Designing a small protein binder for HypA

The target is the hydrogenase maturation factor HypA from a candidate division Zixibacteria bacterium, a member of a family that helps deliver nickel to hydrogenases. Its site combines an exposed strand near the end of the chain with a neighboring helical surface.

The target sequence is: MCGEIMHELALAESIFHIVEKEMTKYPGSKALKVAIKLGALHEIVPDALQFGFDTMTANTSLAGVQLDIERIPIKGRCRNCGHEIVIEDFVFICPDCFSSDIEMTQGDALEITHLEIE

Our starting design, a 92-residue minibinder, is: LNLNQFKEKITLKIIIRVKNEELLEAVKEELKEESEDFGDFLEEYVKKKGNDKVRGKLANKGDKIVEVSVEFDDDGILILTITKDYDAIIEV

Predicted structure:
């Protein structure tokens, strides 16, 4: 838990600073939503990230901004049989042929995609 | 305690619902600072009260804004979408 919440808090802090910097360009405006894509390979607990971000924004000019987290699942291609697989539980084994020779194609994204202001 | 830092290229869309003149002027200033063409584009679009989505791109050194699109919503509120590319440091 301690190590996991540190990663969530570090990510929340990074998002906070990016949003805060952008908002300096629009004095008198309010940030309504920041949306992110979060690849499942990062092992970030969304509820912990949400809590950390909400705590950081409280009593600041960003109070009330909504963090919208889109989880991006882990996907790979089996090099033995060529099938695309979705990895749900960190078991990197092809469910069709049981090969462990899997090329990762998705799951490591970490992106801030949009910020809504009014 | 070891946190991973890495540099990420971010394409960020800033969606601005322009509800007041102060915000409109702030956006105009940002666009003019990036390029006179972006600033002029916004001023002409607002003057025409158009509903067309119009895109512009700026090719310049070190610039962050790559696209501006504008429209009016059904309530007549100006919606700007500013697409920015830049590097960010993200800790995980």
């Amino acid at each position: 838990m301690c190590g996991e919440i540190m990663h969530e808090l570090a990510l929340a802090e990074s998002i906070f600073h990016i949003v805060e910097k952008e908002m300096t360009k629009y004095p008198g405006s309010k940030a309504l939503k920041v949306a992110i894509k979060l690849g499942a390979l990062h092992e970030i607990v969304p509820d912990a990230l949400q809590f950390g971000f909400d705590t950081m924004t409280a009593n600041t000019s960003l109070a009330g901004v909504q963090l919208d987290i889109e989880r991006i699942p882990i996907k790979g291609r089996c090099r033995n049989c060529g099938h695309e697989i979705v990895i749900e539980d960190f078991v990197f084994i092809c469910p069709d042929c049981f090969s462990s020779d899997i090329e990762m194609t998705q799951g490591d994204a970490l992106e801030i995609t949009h910020l809504e202001i009014e | 305690l070891n946190l991973n830092q890495f540099k990420e290229k971010i394409t960020l869309k800033i969606i601005i619902r322009v509800k007041n003149e102060e915000l409109l002027e702030a956006v105009k200033e940002e666009l003019k600072e990036e390029s006179e063409d972006f600033g002029d584009f916004l001023e002409e679009y607002v003057k025409k009260k158009g509903n067309d989505k119009v895109r512009g791109k700026l090719a310049n050194k070190g610039d962050k804004i790559v696209e501006v699109s504008v429209e009016f919503d059904d309530d007549g509120i100006l919606i700007l979408t500013i697409t920015k590319d830049y590097d960010a440091i993200i800790e995980v």

The binder's first strand pairs with the target strand running from L110 to E118, its first helix lies by target Y26, and its fourth strand follows the target's helical surface. Every structure and effect here is computed, and none is measured. Each step edits the working design, the best one so far.

We begin with E30I/E91L. E30, in the binder's first helix, forms a salt bridge with target K25 and a hydrogen bond to Y26. E91, in the fourth strand, bonds through backbone to target L11 and S14. The pair weakens predicted affinity, so we drop it. I30 still touches target K25 and Y26 but cannot make polar side-chain bonds, and L91 only grazes the target. Either loss could be responsible.

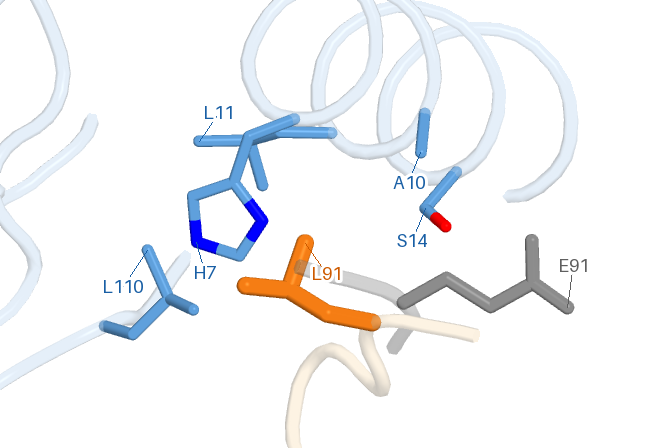
E91L beside target H7, A10, L11, S14 and L110, with the old side chain gray, the new one orange and target residues blue. These views use one predicted model apiece and draw its polar contacts as dashes; the discussion ignores those that don't recur across predictions.

Next comes L1H/L23K. Binder L1, at the chain's tip, touches target M6, while L23, in the first helix, rests against target Y26, S29 and E118. The resulting binder is predicted to grip less firmly than the working design. Both new residues make hydrogen bonds, H1 to target H7 and K23 to target S29 and the E118 backbone. But binder positions 23 and 27 lose touch with target Y26, and the new bonds probably don't repay that nonpolar contact.

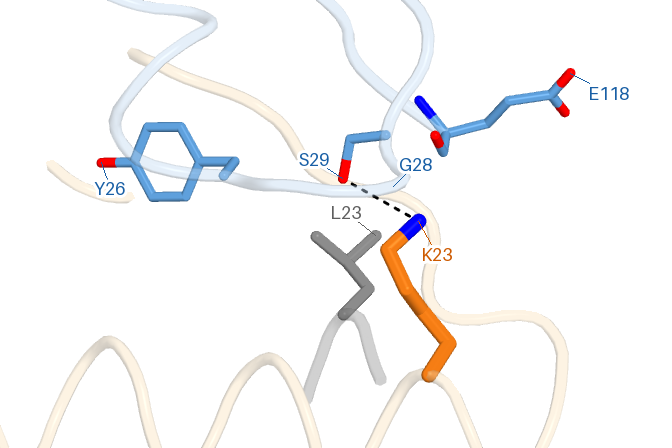
L23K with target Y26, G28, S29 and E118.

Now take K13A/K84A. Binder K13, in the first strand, pairs with the backbone of target T113 and L115. K84, in the fourth, forms a salt bridge with target E22. The bottom line is poorer predicted binding. A13 keeps the backbone bonds, while A84 loses contact, making the missing salt bridge the likelier cause.

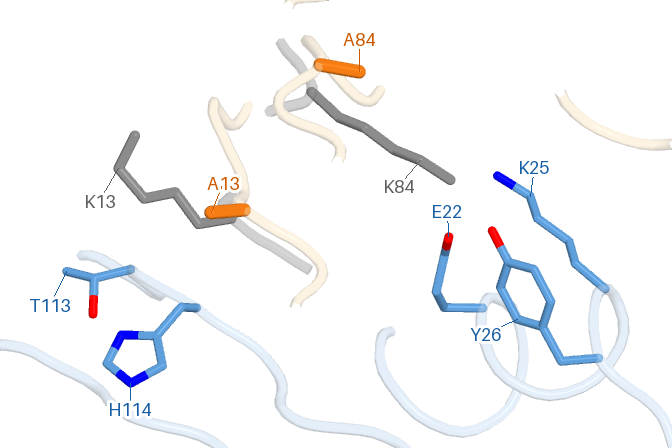
K13A/K84A with target E22, K25, Y26, T113 and H114.

Consider I14R/I90N. Binder I14, in the first strand, lies against target E22 and I117, and I90, in the fourth, touches target L110. This step greatly impairs modelled binding. R14 gains a salt bridge to target E22, but binder K84 loses its own, and the arginine sits near the positive target K25. N90 loses contact. Polar groups seem ill suited to one or both of these largely greasy spots.

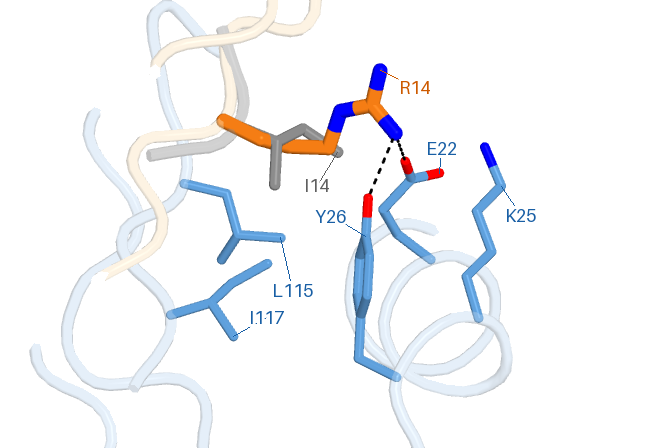
I14R with target E22, K25, Y26, L115 and I117.

T11L/I14W changes the same isoleucine, along with binder T11, a strand neighbor that grazes target I112 and T113. Predicted affinity falls sharply. The new leucine hardly engages. W14 reaches further, adding target M23, Y26 and L115, yet binder R17 loses its salt bridge to target E118. The big ring may strain the fit along the paired strands.

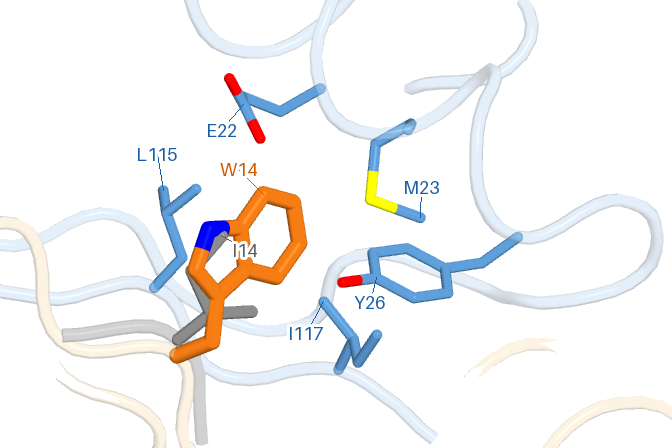
I14W with target E22, M23, Y26, L115 and I117.

In I15V/E22F, binder I15 pairs with the target strand and lies across target H114 and E116, while the binder's own E22, in its first helix, just brushes target P27. The modelled grip is looser. V15 keeps the backbone bonds but no longer reaches target E116, and F22 finds no partner. The shorter side chain may cover the strand less well.

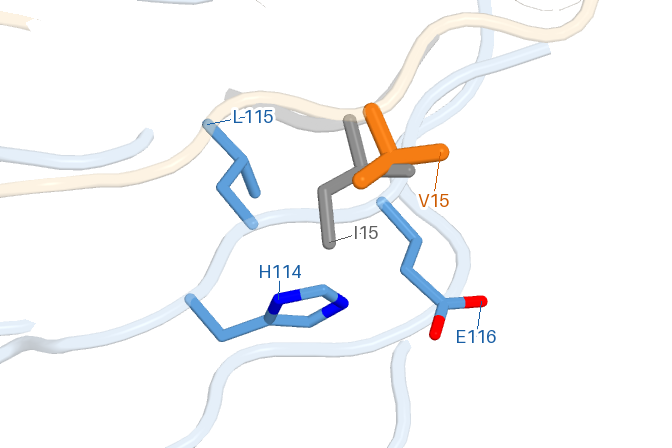
I15V with target H114, L115 and E116.

Then comes I14V/I90F, at the binder positions touching target E22 and I117, and target L110, respectively. The verdict is improved predicted binding, and this becomes the working design. V14 keeps its contacts and adds target Y26. F90 spreads across target L11, I18, L110 and I112, and binder K84 gains a hydrogen bond to target Y26. The ring plausibly fills a hydrophobic groove between helix and strand, though the two edits share the credit.

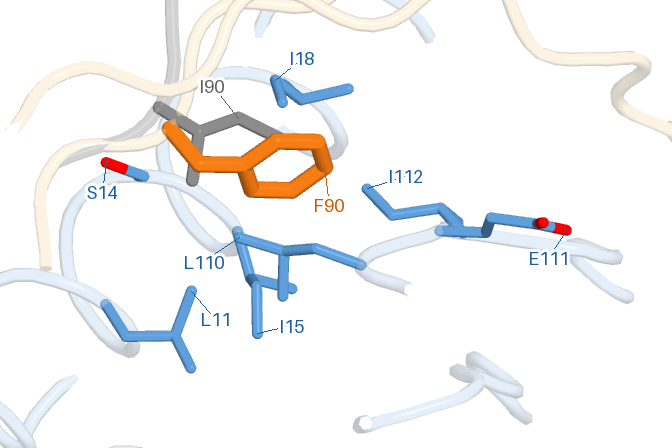
I90F with target L11, S14, I15, I18, L110, E111 and I112.

I16S/L23K alters binder I16, which touches target Y26 and I117 from the first strand, and L23, which also meets Y26. This greatly impairs predicted binding. S16 retains only target I117, and K23 only E118. Binder V27 also leaves target Y26, and binder E30 loses its salt bridge. Stripping nonpolar cover from the tyrosine is the likely cost.

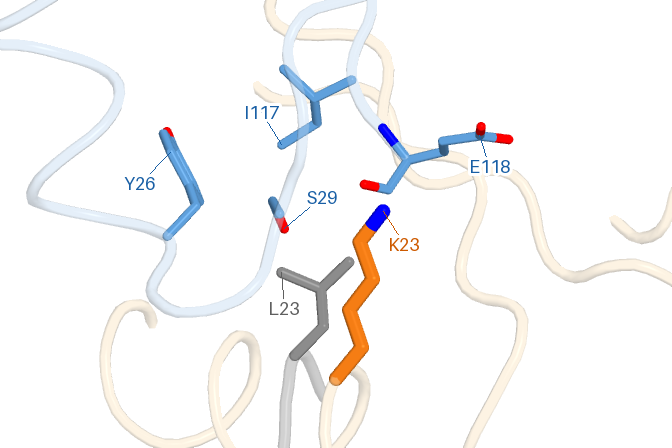
L23K with target Y26, S29, I117 and E118.

In L3Q/V27T, binder L3, in the opening loop, touches target H7 and A10, and V27, in the first helix, touches target Y26. Predicted affinity weakens. Q3 loses contact, while T27 stays by the tyrosine with a hydroxyl in place of a methyl. Both edits reduce nonpolar surface, which probably explains the decline.

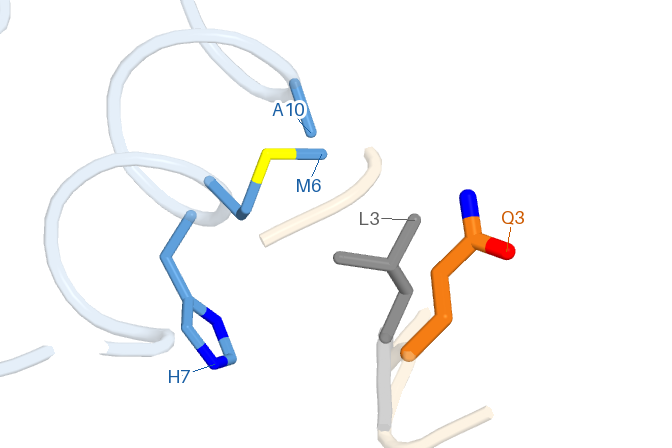
L3Q with target M6, H7 and A10.

We return to K13A/K84A, now that binder K84 bonds to target Y26 as well as E22 and K13 still pairs with the target strand. The model predicts a weaker grip. Once more A13 preserves the pairing and A84 touches nothing, and binder V14 slips from target Y26 and I117. Suspicion again falls on losing K84.

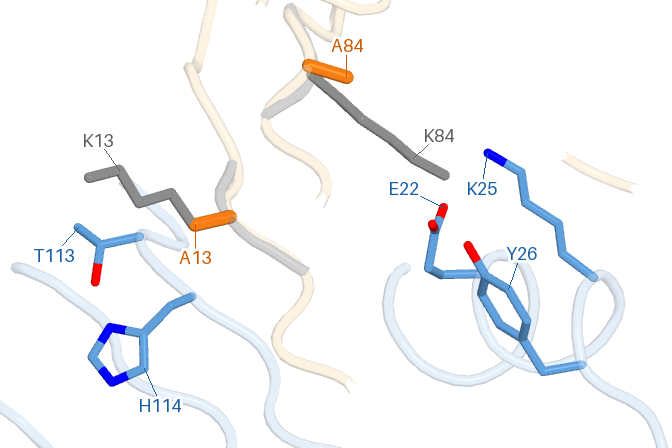
K13A/K84A with target E22, K25, Y26, T113 and H114.

K13R/A88G changes that strand-pairing lysine and binder A88, which grazes target I18 from the fourth strand. The result is poorer predicted binding. R13 adds a hydrogen bond to target H114, G88 makes no contact, and binder V92 leaves target L11. Glycine may loosen the fourth strand, though the contacts don't settle it.

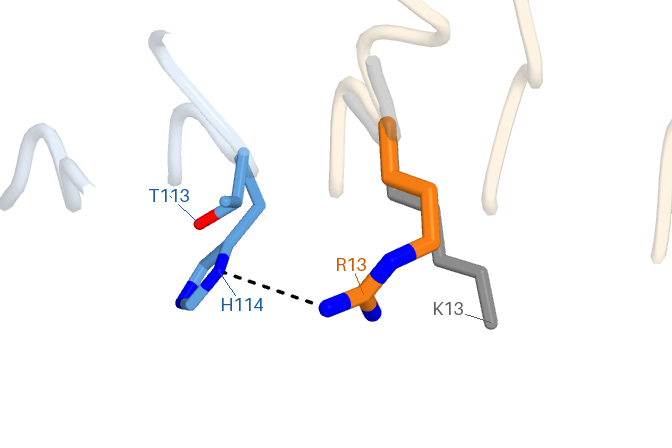
K13R with target T113 and H114.

With I16L/I89M, we edit binder I16, against target Y26 and I117, and I89, which brushes target S14. This impairs modelled binding. Both replacements keep the same partners, but binder V14 loses target I117 and binder L23 loses target S29. Isoleucine's branch near the backbone suits strands, so its shape may matter.

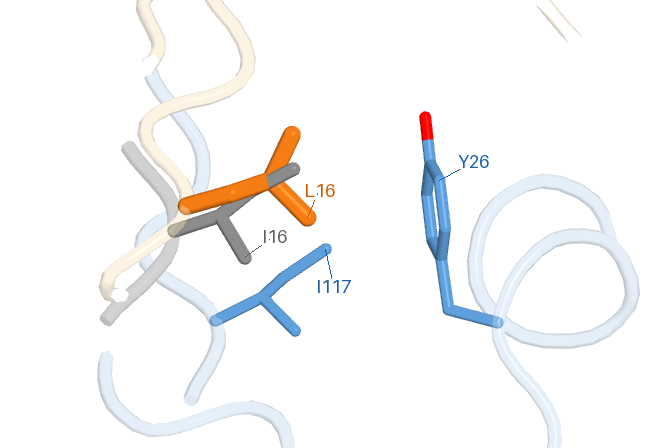
I16L with target Y26 and I117.

Next is E30Q/V92Q. Binder E30 bonds to target K25 and Y26. The terminal V92 makes a backbone hydrogen bond to target H7 and touches target L11 and I44. Predicted affinity drops sharply. Q30 stays close but loses both polar bonds, as isoleucine did, and Q92 merely skims target H7. Losing the charge and the nonpolar anchor together probably compounds the damage.

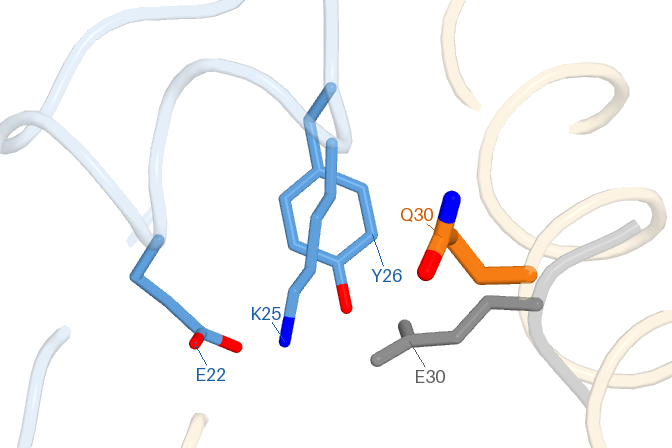
E30Q with target E22, K25 and Y26.

F6G/F90W replaces binder F6, which touches target H42 and L110 from the first strand, and F90 in the groove. The predicted grip slackens. G6 loses contact. W90 gains target I15 and E111 but gives up I18, and binder E91 loses its bond to target S14. Tryptophan may be too large, or the missing F6 ring may be the cost.

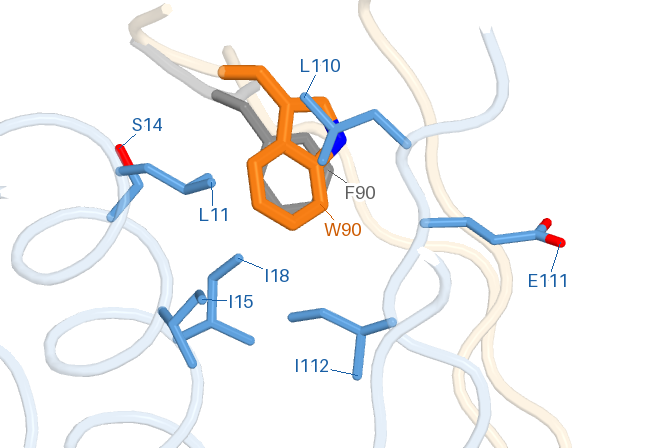
F90W with target L11, S14, I15, I18, L110, E111 and I112.

V14I/V92L enlarges binder V14, against target E22, Y26 and I117, and V92, against target L11 and I44. Predicted binding is poorer. Both I14 and binder K84 lose their links to target Y26, while L92 trades target I44 for H42 and L110. Valine seems the better size at one or both positions.

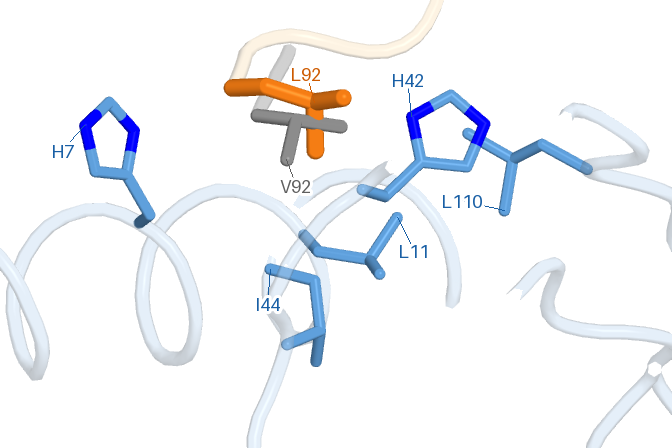
V92L with target H7, L11, H42, I44 and L110.

Now consider I10Q/F38L. Binder I10, in the first strand, touches target E111, and F38, in the second helix, makes no lasting contact. The pair improves modelled binding and becomes the working design. Q10 keeps target E111 and adds a hydrogen bond to the L110 backbone, while binder Y86 gains one to the target I112 backbone. The amide probably helps secure the strand's end. L38 remains off the interface, though an indirect contribution is possible.

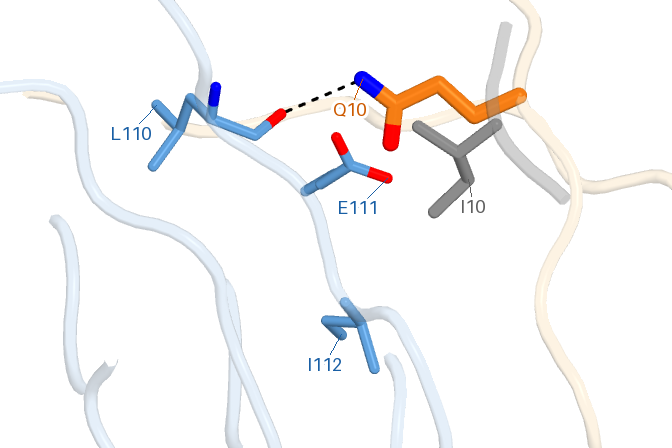
I10Q with target L110, E111 and I112.

That design is the best overall. It carries I10Q/I14V/F38L/I90F, is predicted to bind far better than the start, and has a confidently modelled interface.

Its sequence is: LNLNQFKEKQTLKVIIRVKNEELLEAVKEELKEESEDLGDFLEEYVKKKGNDKVRGKLANKGDKIVEVSVEFDDDGILILTITKDYDAIFEV

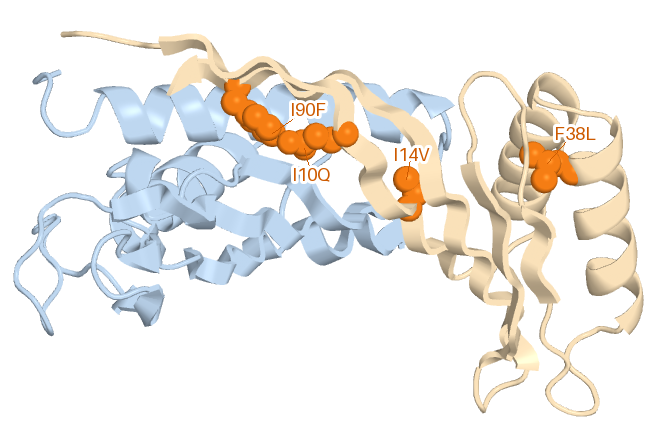
The final complex, with the target pale blue, the binder pale orange and side chains that differ from the start shown as orange spheres.

So what does this target want? Since the edits came in pairs, each preference is an inference. The predictions favor a strand whose backbone, at binder positions 13, 15 and 17, pairs with target T113, L115 and I117, with a compact valine at binder position 14, isoleucines at 15 and 16, and a hydrogen-bonding glutamine at 10. They favor nonpolar cover for target Y26 from binder I16, L23 and V27, flanked by binder E30 and K84 to complement target K25 and E22. At the other end, they favor phenylalanine at binder position 90 in the hydrophobic groove, supported by binder L3, F6 and V92.

The predictions argue against bulky or charged side chains at binder position 14, polar ones at the nonpolar anchors, and removing the charges at 30 and 84. They also warn that an extra hydrogen bond or salt bridge may not pay if it disturbs the contacts around it.